Nanobody design against a 4-fold beta flower protein

The target is a 4-fold beta flower protein from Pseudomonadota, possibly one domain of it: MRAAFLMIALVTTFAPAYAAQEISLFSSSGEAVAYVAVDDDLTIYLWEGKPVAYLVPINDTEFNVFSFEGTHLGWFVSGLLRDHEGNAACAVKGAISMTNLEGLKGLKELKPLKGLKELTPLRPLFSSTWSQVPCEGLLQQ

The starting nanobody, numbered sequentially like the target: DVQLQASGGGSVQAGGSLRLSCVASQNLGGFYETGWYRQVPGSQRERVALIFAGLELYAGSVEGRFTISRDNAKNSIYLQMNNLKPEDSAVYYCRADSRGSYWGQGTQVTVSS

Computed backbone of the complex, before any changes:
């Protein structure tokens, strides 16, 4: 009787620690009102920590924006979050020349489950003209 | 699984320049985030420069001195570091993100005064 001893090596892996990436979204007033949590499933939080939307990649530079209910809110392209008319509602720093003011962020709330996404509408011509809908208003539709 | 290979580190005097390269084992076209991080022993990794959604984002401490670029045809991410300072000394890591995070091995940058 030959007993073969199978040695099972426990492999422990250590993920590297790093600071979370959060990209501020500014309103036309120059105040940060939301942010993209890049490492948190591309979630958009309001500055006070409420999860309101998320990005879905179209390619490496362009994204659809959906609410958690599955409503298409617009497009994130060239640092601008654009409404369905193609106008900018939110901007990242440097996408438009403006003042950039950031307050203290609130604590993140728990994300809801993602609803069924609606069909993406036809993409309009994009502009850098400010939308009639403020950034936080677009994100909460 | 994507493998990232970082290179180009070394020792330079303050005011000098280095260019870091990071080569991916496959096409980067599906990666909406690529970037460079650095770590000094005993600290968390910090973002140095990032390309997210085609946007170049820099840490305030390197803005104007460092330039990130990406060449999808060569599956490569670069960091041009100019006017280097002793506080830039660290291990530099490249990263690519899509549905998961992939990290290169570090390359040491040492800047002497």
């Amino acid at each position: 009787m030959r007993a073969a001893f199978l040695m099972i090596a426990l492999v422990t892996t250590f993920a590297p620690a790093y600071a979370a990436q959060e990209i501020s979204l500014f309103s036309s007033s120059g105040e940060a009102v939301a942010y993209v949590a890049v490492d948190d499933d591309l979630t958009i939080y309001l500055w006070e920590g409420k999860p309101v939307a998320y990005l879905v990649p179209i390619n490496d530079t362009e994204f659809n924006v959906f609410s958690f209910e599955g409503t298409h809110l617009g497009w994130f392209v060239s640092g601008l979050l654009r409404d369905h008319e193609g106008n900018a509602a939110c901007a990242v720093k440097g996408a438009i020349s403006m003042t950039n003011l950031e307050g203290l962020k609130g604590l993140k709330e728990l994300k809801p489950l993602k609803g069924l996404k609606e069909l993406t509408p036809l993409r309009p011509l994009f502009s850098s003209t400010w939308s009639q809908v403020p950034c936080e208003g677009l994100l909460q539709q | 699984d994507v493998q990232l290979q970082a290179s180009g580190g070394g020792s330079v005097q303050a005011g000098g320049s280095l260019r870091l390269s990071c080569v991916a084992s496959q096409n980067l076209g599906g990666f909406y985030e690529t970037g460079w991080y650095r770590q000094v022993p005993g600290s968390q990794r910090e973002r140095v420069a990032l390309i997210f959604a085609g946007l170049e984002l820099y840490a305030g401490s390197v803005e104007g001195r460092f330039t990130i670029s990406r060449d999808n045809a060569k599956n490569s991410i670069y960091l041009q570091m100019n006017n280097l300072k002793p506080e830039d000394s660290a291990v530099y890591y490249c990263r690519a993100d899509s549905r998961g995070s992939y990290w290169g091995q570090g390359t040491q940058v040492t800047v002497s005064s």

All structures and binding changes here are computed predictions, and none has been checked by measurement.

1. S101E swaps a CDR3 serine that grazes target Y18. Predicted binding is essentially unchanged. The glutamate only brushes target P16 and Y18, probably too peripheral to matter. The starting design remains the template, the best design so far.

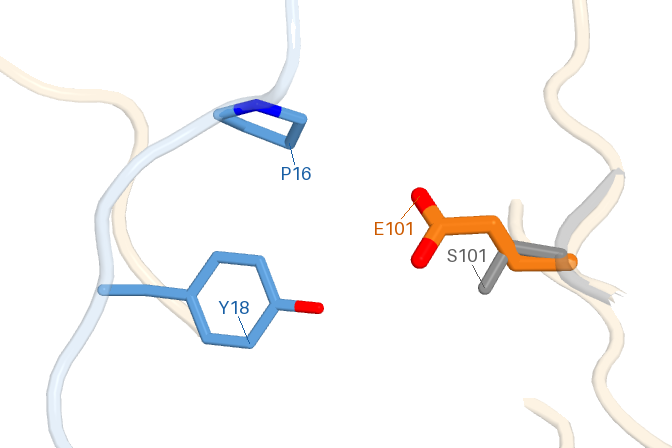
S101E near target P16 and Y18, with the old binder overlaid on the new pose (old side chain gray, new orange, target residues blue). Each close-up shows one of several predicted models, with close polar atoms joined by dashes; the text goes by what most predictions agree on, which may be fewer bonds.

2. Y32H/F52W/G54D changes CDR1 and CDR2. Y32 rests on target L42, P57, D60 and F63, F52 on I23, V38, L42 and F63, and G54 skims D60 and T61. The combination is predicted to impair binding severely and is dropped. No reliable pose emerges. Altering both rings on this hydrophobic surface may be responsible, as may placing an acid near target D60.

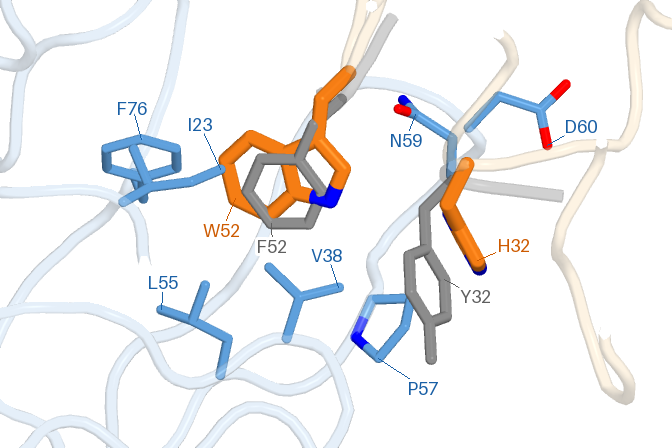
F52W and Y32H, with target residues including I23, V38, P57 and D60.

3. A53G removes a CDR2 methyl group that lies against target F63. Predicted binding is much stronger, and this becomes the template. The glycine only skims target D60, T61 and F63, but binder F52 gains target L55, and the binder's own L55 reaches target F76. Glycine's small size and flexibility may let the loop settle closer.

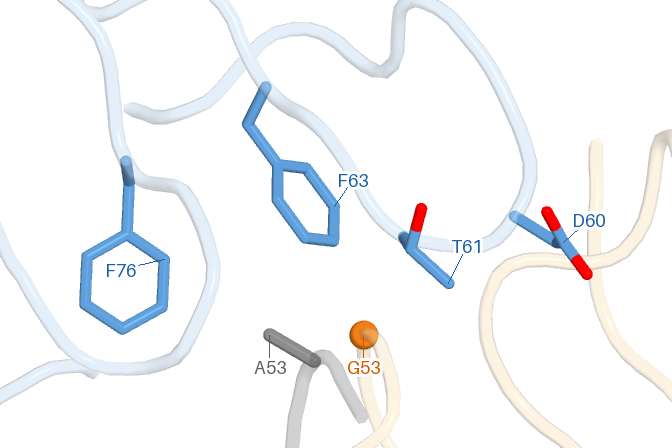
A53G beside target D60, T61, F63 and F76.

4. E33L/G53A/L55V replaces a CDR1 glutamate near target D39, the glycine skimming F63, and the binder leucine lying on F76, G79 and V92. Together the swaps are expected to help, and all are carried forward. L33 meets target V38, A53 meets F63 and F76, and V55 meets S78 and V92. Binder F52 trades target L55 for F76. Replacing charge repulsion with hydrophobic contact at 33 is a plausible cause, though no swap is isolated.

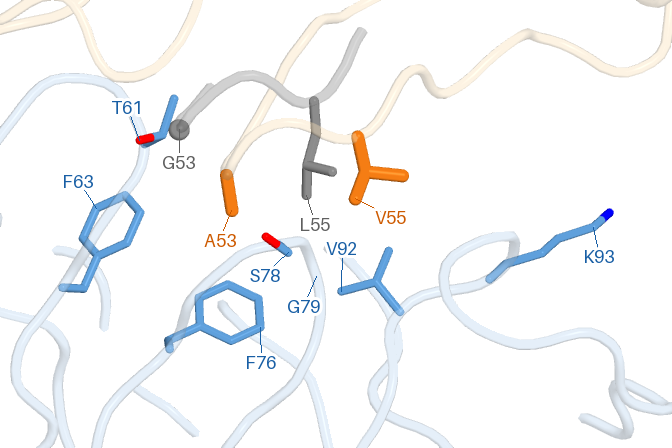
L55V and G53A, with target residues including F63, F76, S78 and V92.

5. F31Y/F52Q/L57Q alters F31, which grazes target D60, F52, seated on I23, L42, F63 and F76, and L57, which touches I23. Predicted binding is far weaker, so the template stays. The variant has no dependable pose, and a likely reason is that polar glutamines suit this hydrophobic patch poorly.

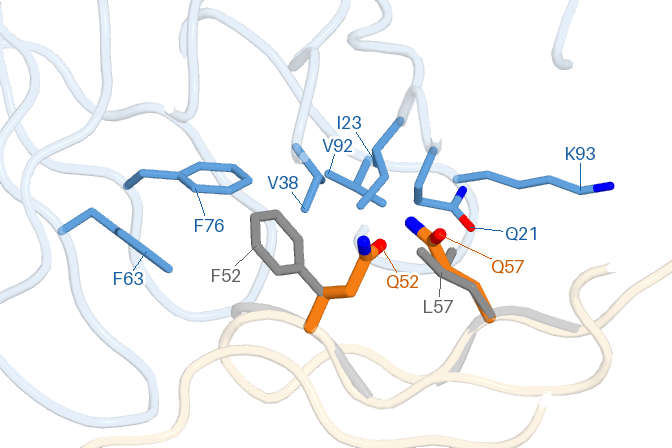
F52Q and L57Q near target I23, F63 and F76, with the variant overlaid on the earlier pose.

6. G29T enlarges a CDR1 glycine in slight contact with target D60. The swap is expected to make little difference and is not kept. Threonine finds no steady partner, and binder N72 loses its hydrogen bond to target D60, which suggests that bond is dispensable.

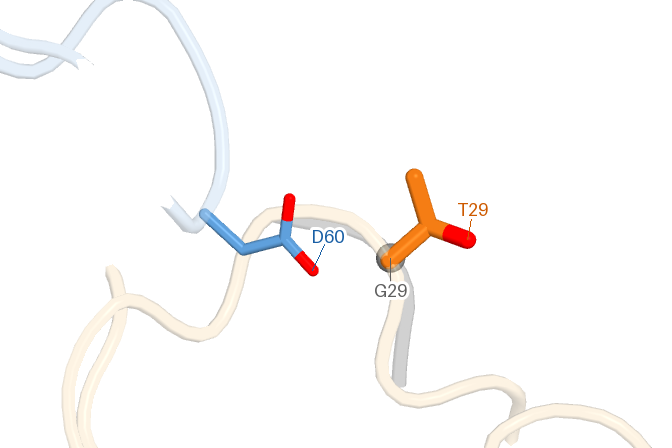
G29T near target D60.

7. G30R/F52W/V55N changes G30, at the edge of target D60, F52 on the hydrophobic patch, and V55, against target S78 and V92. The set is expected to hurt badly and is discarded. No trustworthy pose is found. Both variants containing F52W fare poorly, so tryptophan may be too bulky, but it always comes with other swaps.

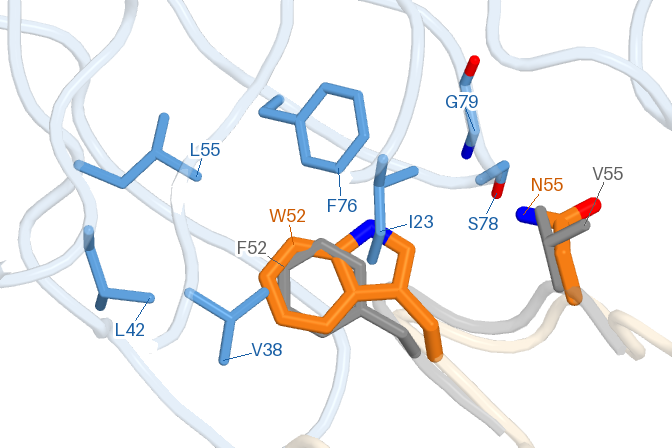
F52W and V55N, with target residues including I23, L42, F76 and S78.

8. G30K/L50H/V55H again replaces G30 near target D60 and V55 on S78 and V92, along with CDR2's L50, which leans on Q21. Predicted binding drops sharply, leaving the template in place. K30 makes no lasting contact, H50 stays on target Q21, and H55 touches V92 and A95. Binder L33 loses target V38 and F52 loses L42, so the more polar histidines may disturb the neighboring packing.

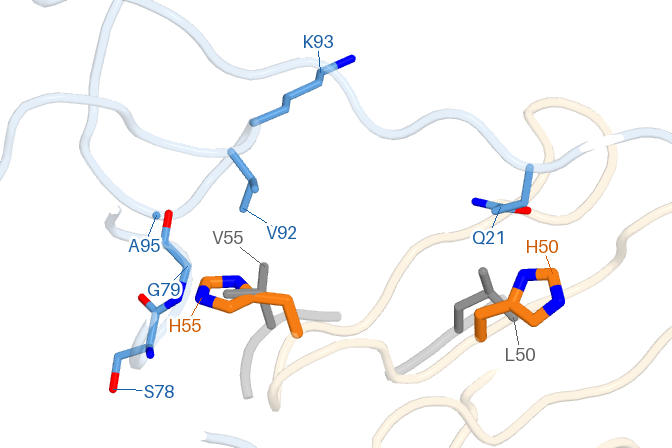
V55H and L50H, with target residues including Q21, V92 and A95.

9. S101T adds a methyl group to a serine with no steady target contact in this template. Predicted binding holds level, and the serine stays. Threonine just reaches target Y18 and D39, again suggesting that this position contributes little.

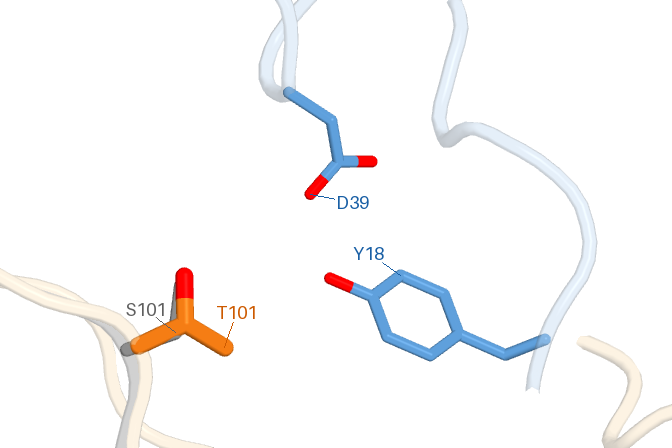
S101T near target Y18 and D39.

10. V55M lengthens the binder side chain resting on target S78 and V92. No appreciable change in binding is predicted, and valine is retained. Methionine covers target F76, G79 and V92, while binder F52 loses F76 and L33 loses V38. Gains and losses may cancel.

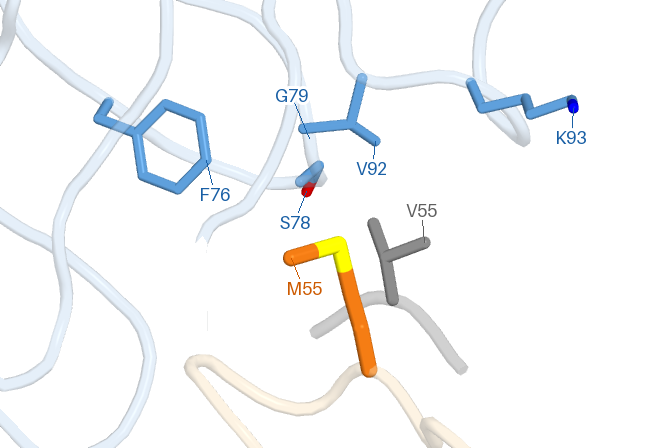
V55M among target F76, S78, G79, V92 and K93.

11. Y32F removes the hydroxyl from the ring lying on target L42, P57, D60 and F63. Predicted binding is about the same, so tyrosine stays. Phenylalanine keeps those contacts, implying that the ring does the work.

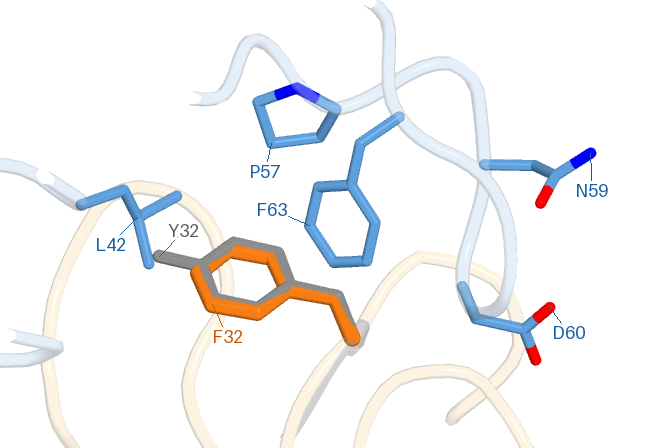
Y32F with target L42, P57, N59, D60 and F63.

12. F52V shrinks the side chain spanning target I23, L42, F63 and F76. This swap alone is predicted to impair binding greatly and is rejected. Valine holds only target I23. Hydrophobic character is apparently insufficient without the ring's reach across these strand residues.

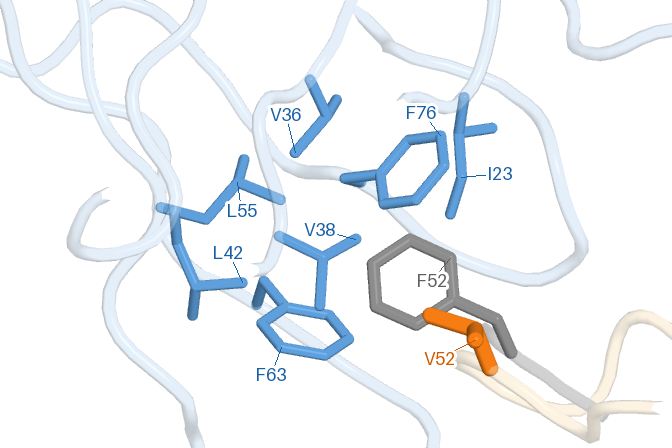
F52V, with target residues including I23, L42, F63 and F76.

13. G30S gives a small polar side chain to the glycine grazing target D60. The expected effect on binding is negligible, and the template is unchanged. Serine has no persistent contact, consistent with a position at the rim.

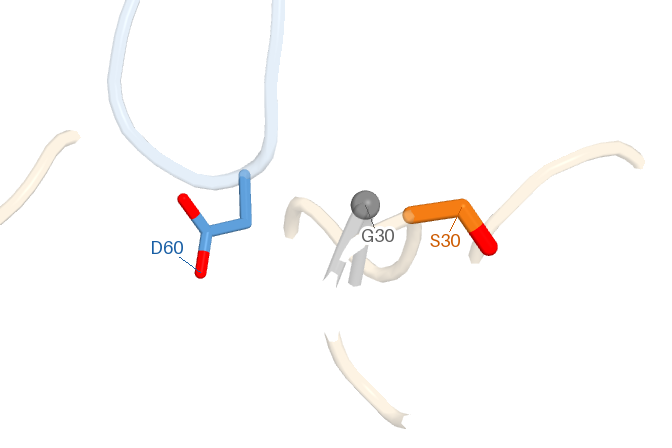
G30S near target D60.

14. G29H/Y32V/L33I reworks CDR1, where G29 skims target D60, Y32 covers L42, P57, D60 and F63, and L33 touches V38. Predicted binding is much weaker, and the variant is set aside. H29 and the backbone of G30 hydrogen-bond to target D60, and I33 touches Q21 and V38. However, V32 keeps only F63, and binder F52 loses L42. The missing ring is the likeliest cause, though it is not tested alone.

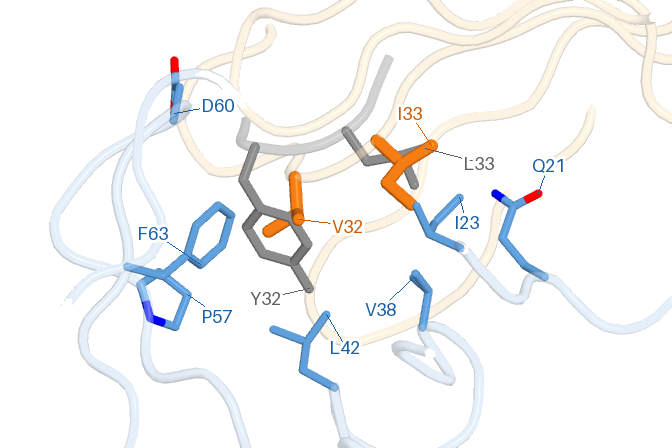
Y32V and L33I, with target residues including V38, L42, P57 and F63.

15. A53G removes the methyl group that now sits against target F63 and F76. It is predicted to improve binding and is kept. Glycine lightly touches target D60, T61, F63 and S78, and binder F52 regains target L55. As in variant 3, the benefit may come from better seating of that ring. It also suggests that variant 4 owed its gain to E33L, L55V or both.

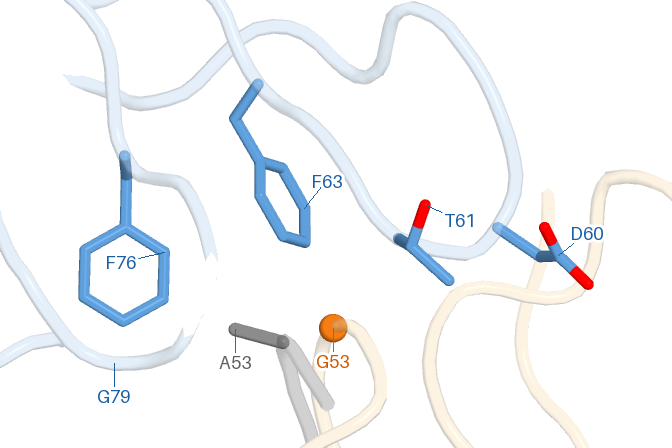
A53G beside target D60, T61, F63, F76 and G79.

The best design is variant 15, which carries E33L/A53G/L55V and has far stronger predicted binding than the start: DVQLQASGGGSVQAGGSLRLSCVASQNLGGFYLTGWYRQVPGSQRERVALIFGGVELYAGSVEGRFTISRDNAKNSIYLQMNNLKPEDSAVYYCRADSRGSYWGQGTQVTVSS

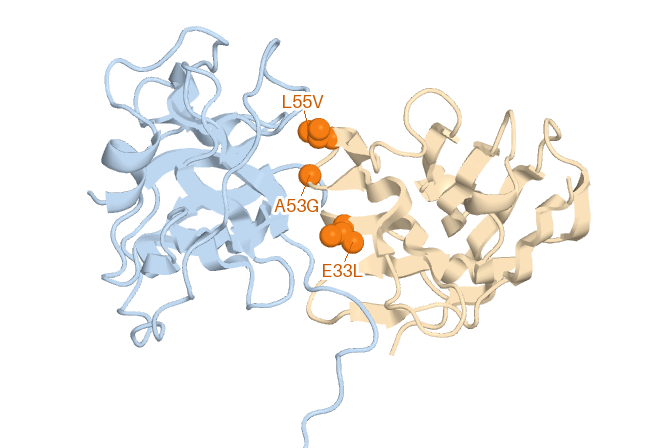
The final complex, with the target pale blue, the binder pale orange and side chains that differ from the start as orange spheres.

The predictions favor two aromatic anchors on the binder: phenylalanine at 52, across target I23, V38, L42, L55, F63 and F76, and tyrosine or phenylalanine at 32, over L42, P57, D60 and F63. Glycine is preferred to alanine at 53. The best design also has leucine at 33, replacing an acid near target D39, and valine at 55, where methionine does about as well.

Binder R70 and R95 form modelled salt bridges with target D60 and D39, and framework Q44, R45 and W103 rest on target Y18, but none of these is varied. Single swaps at binder 29, 30 and 101 offer no predicted gain. The predictions argue most clearly against shrinking F52. With less certainty, since the swaps come in groups, they also disfavor tryptophan at 52, valine or histidine at 32, and polar replacements for the hydrophobic side chains of CDR2.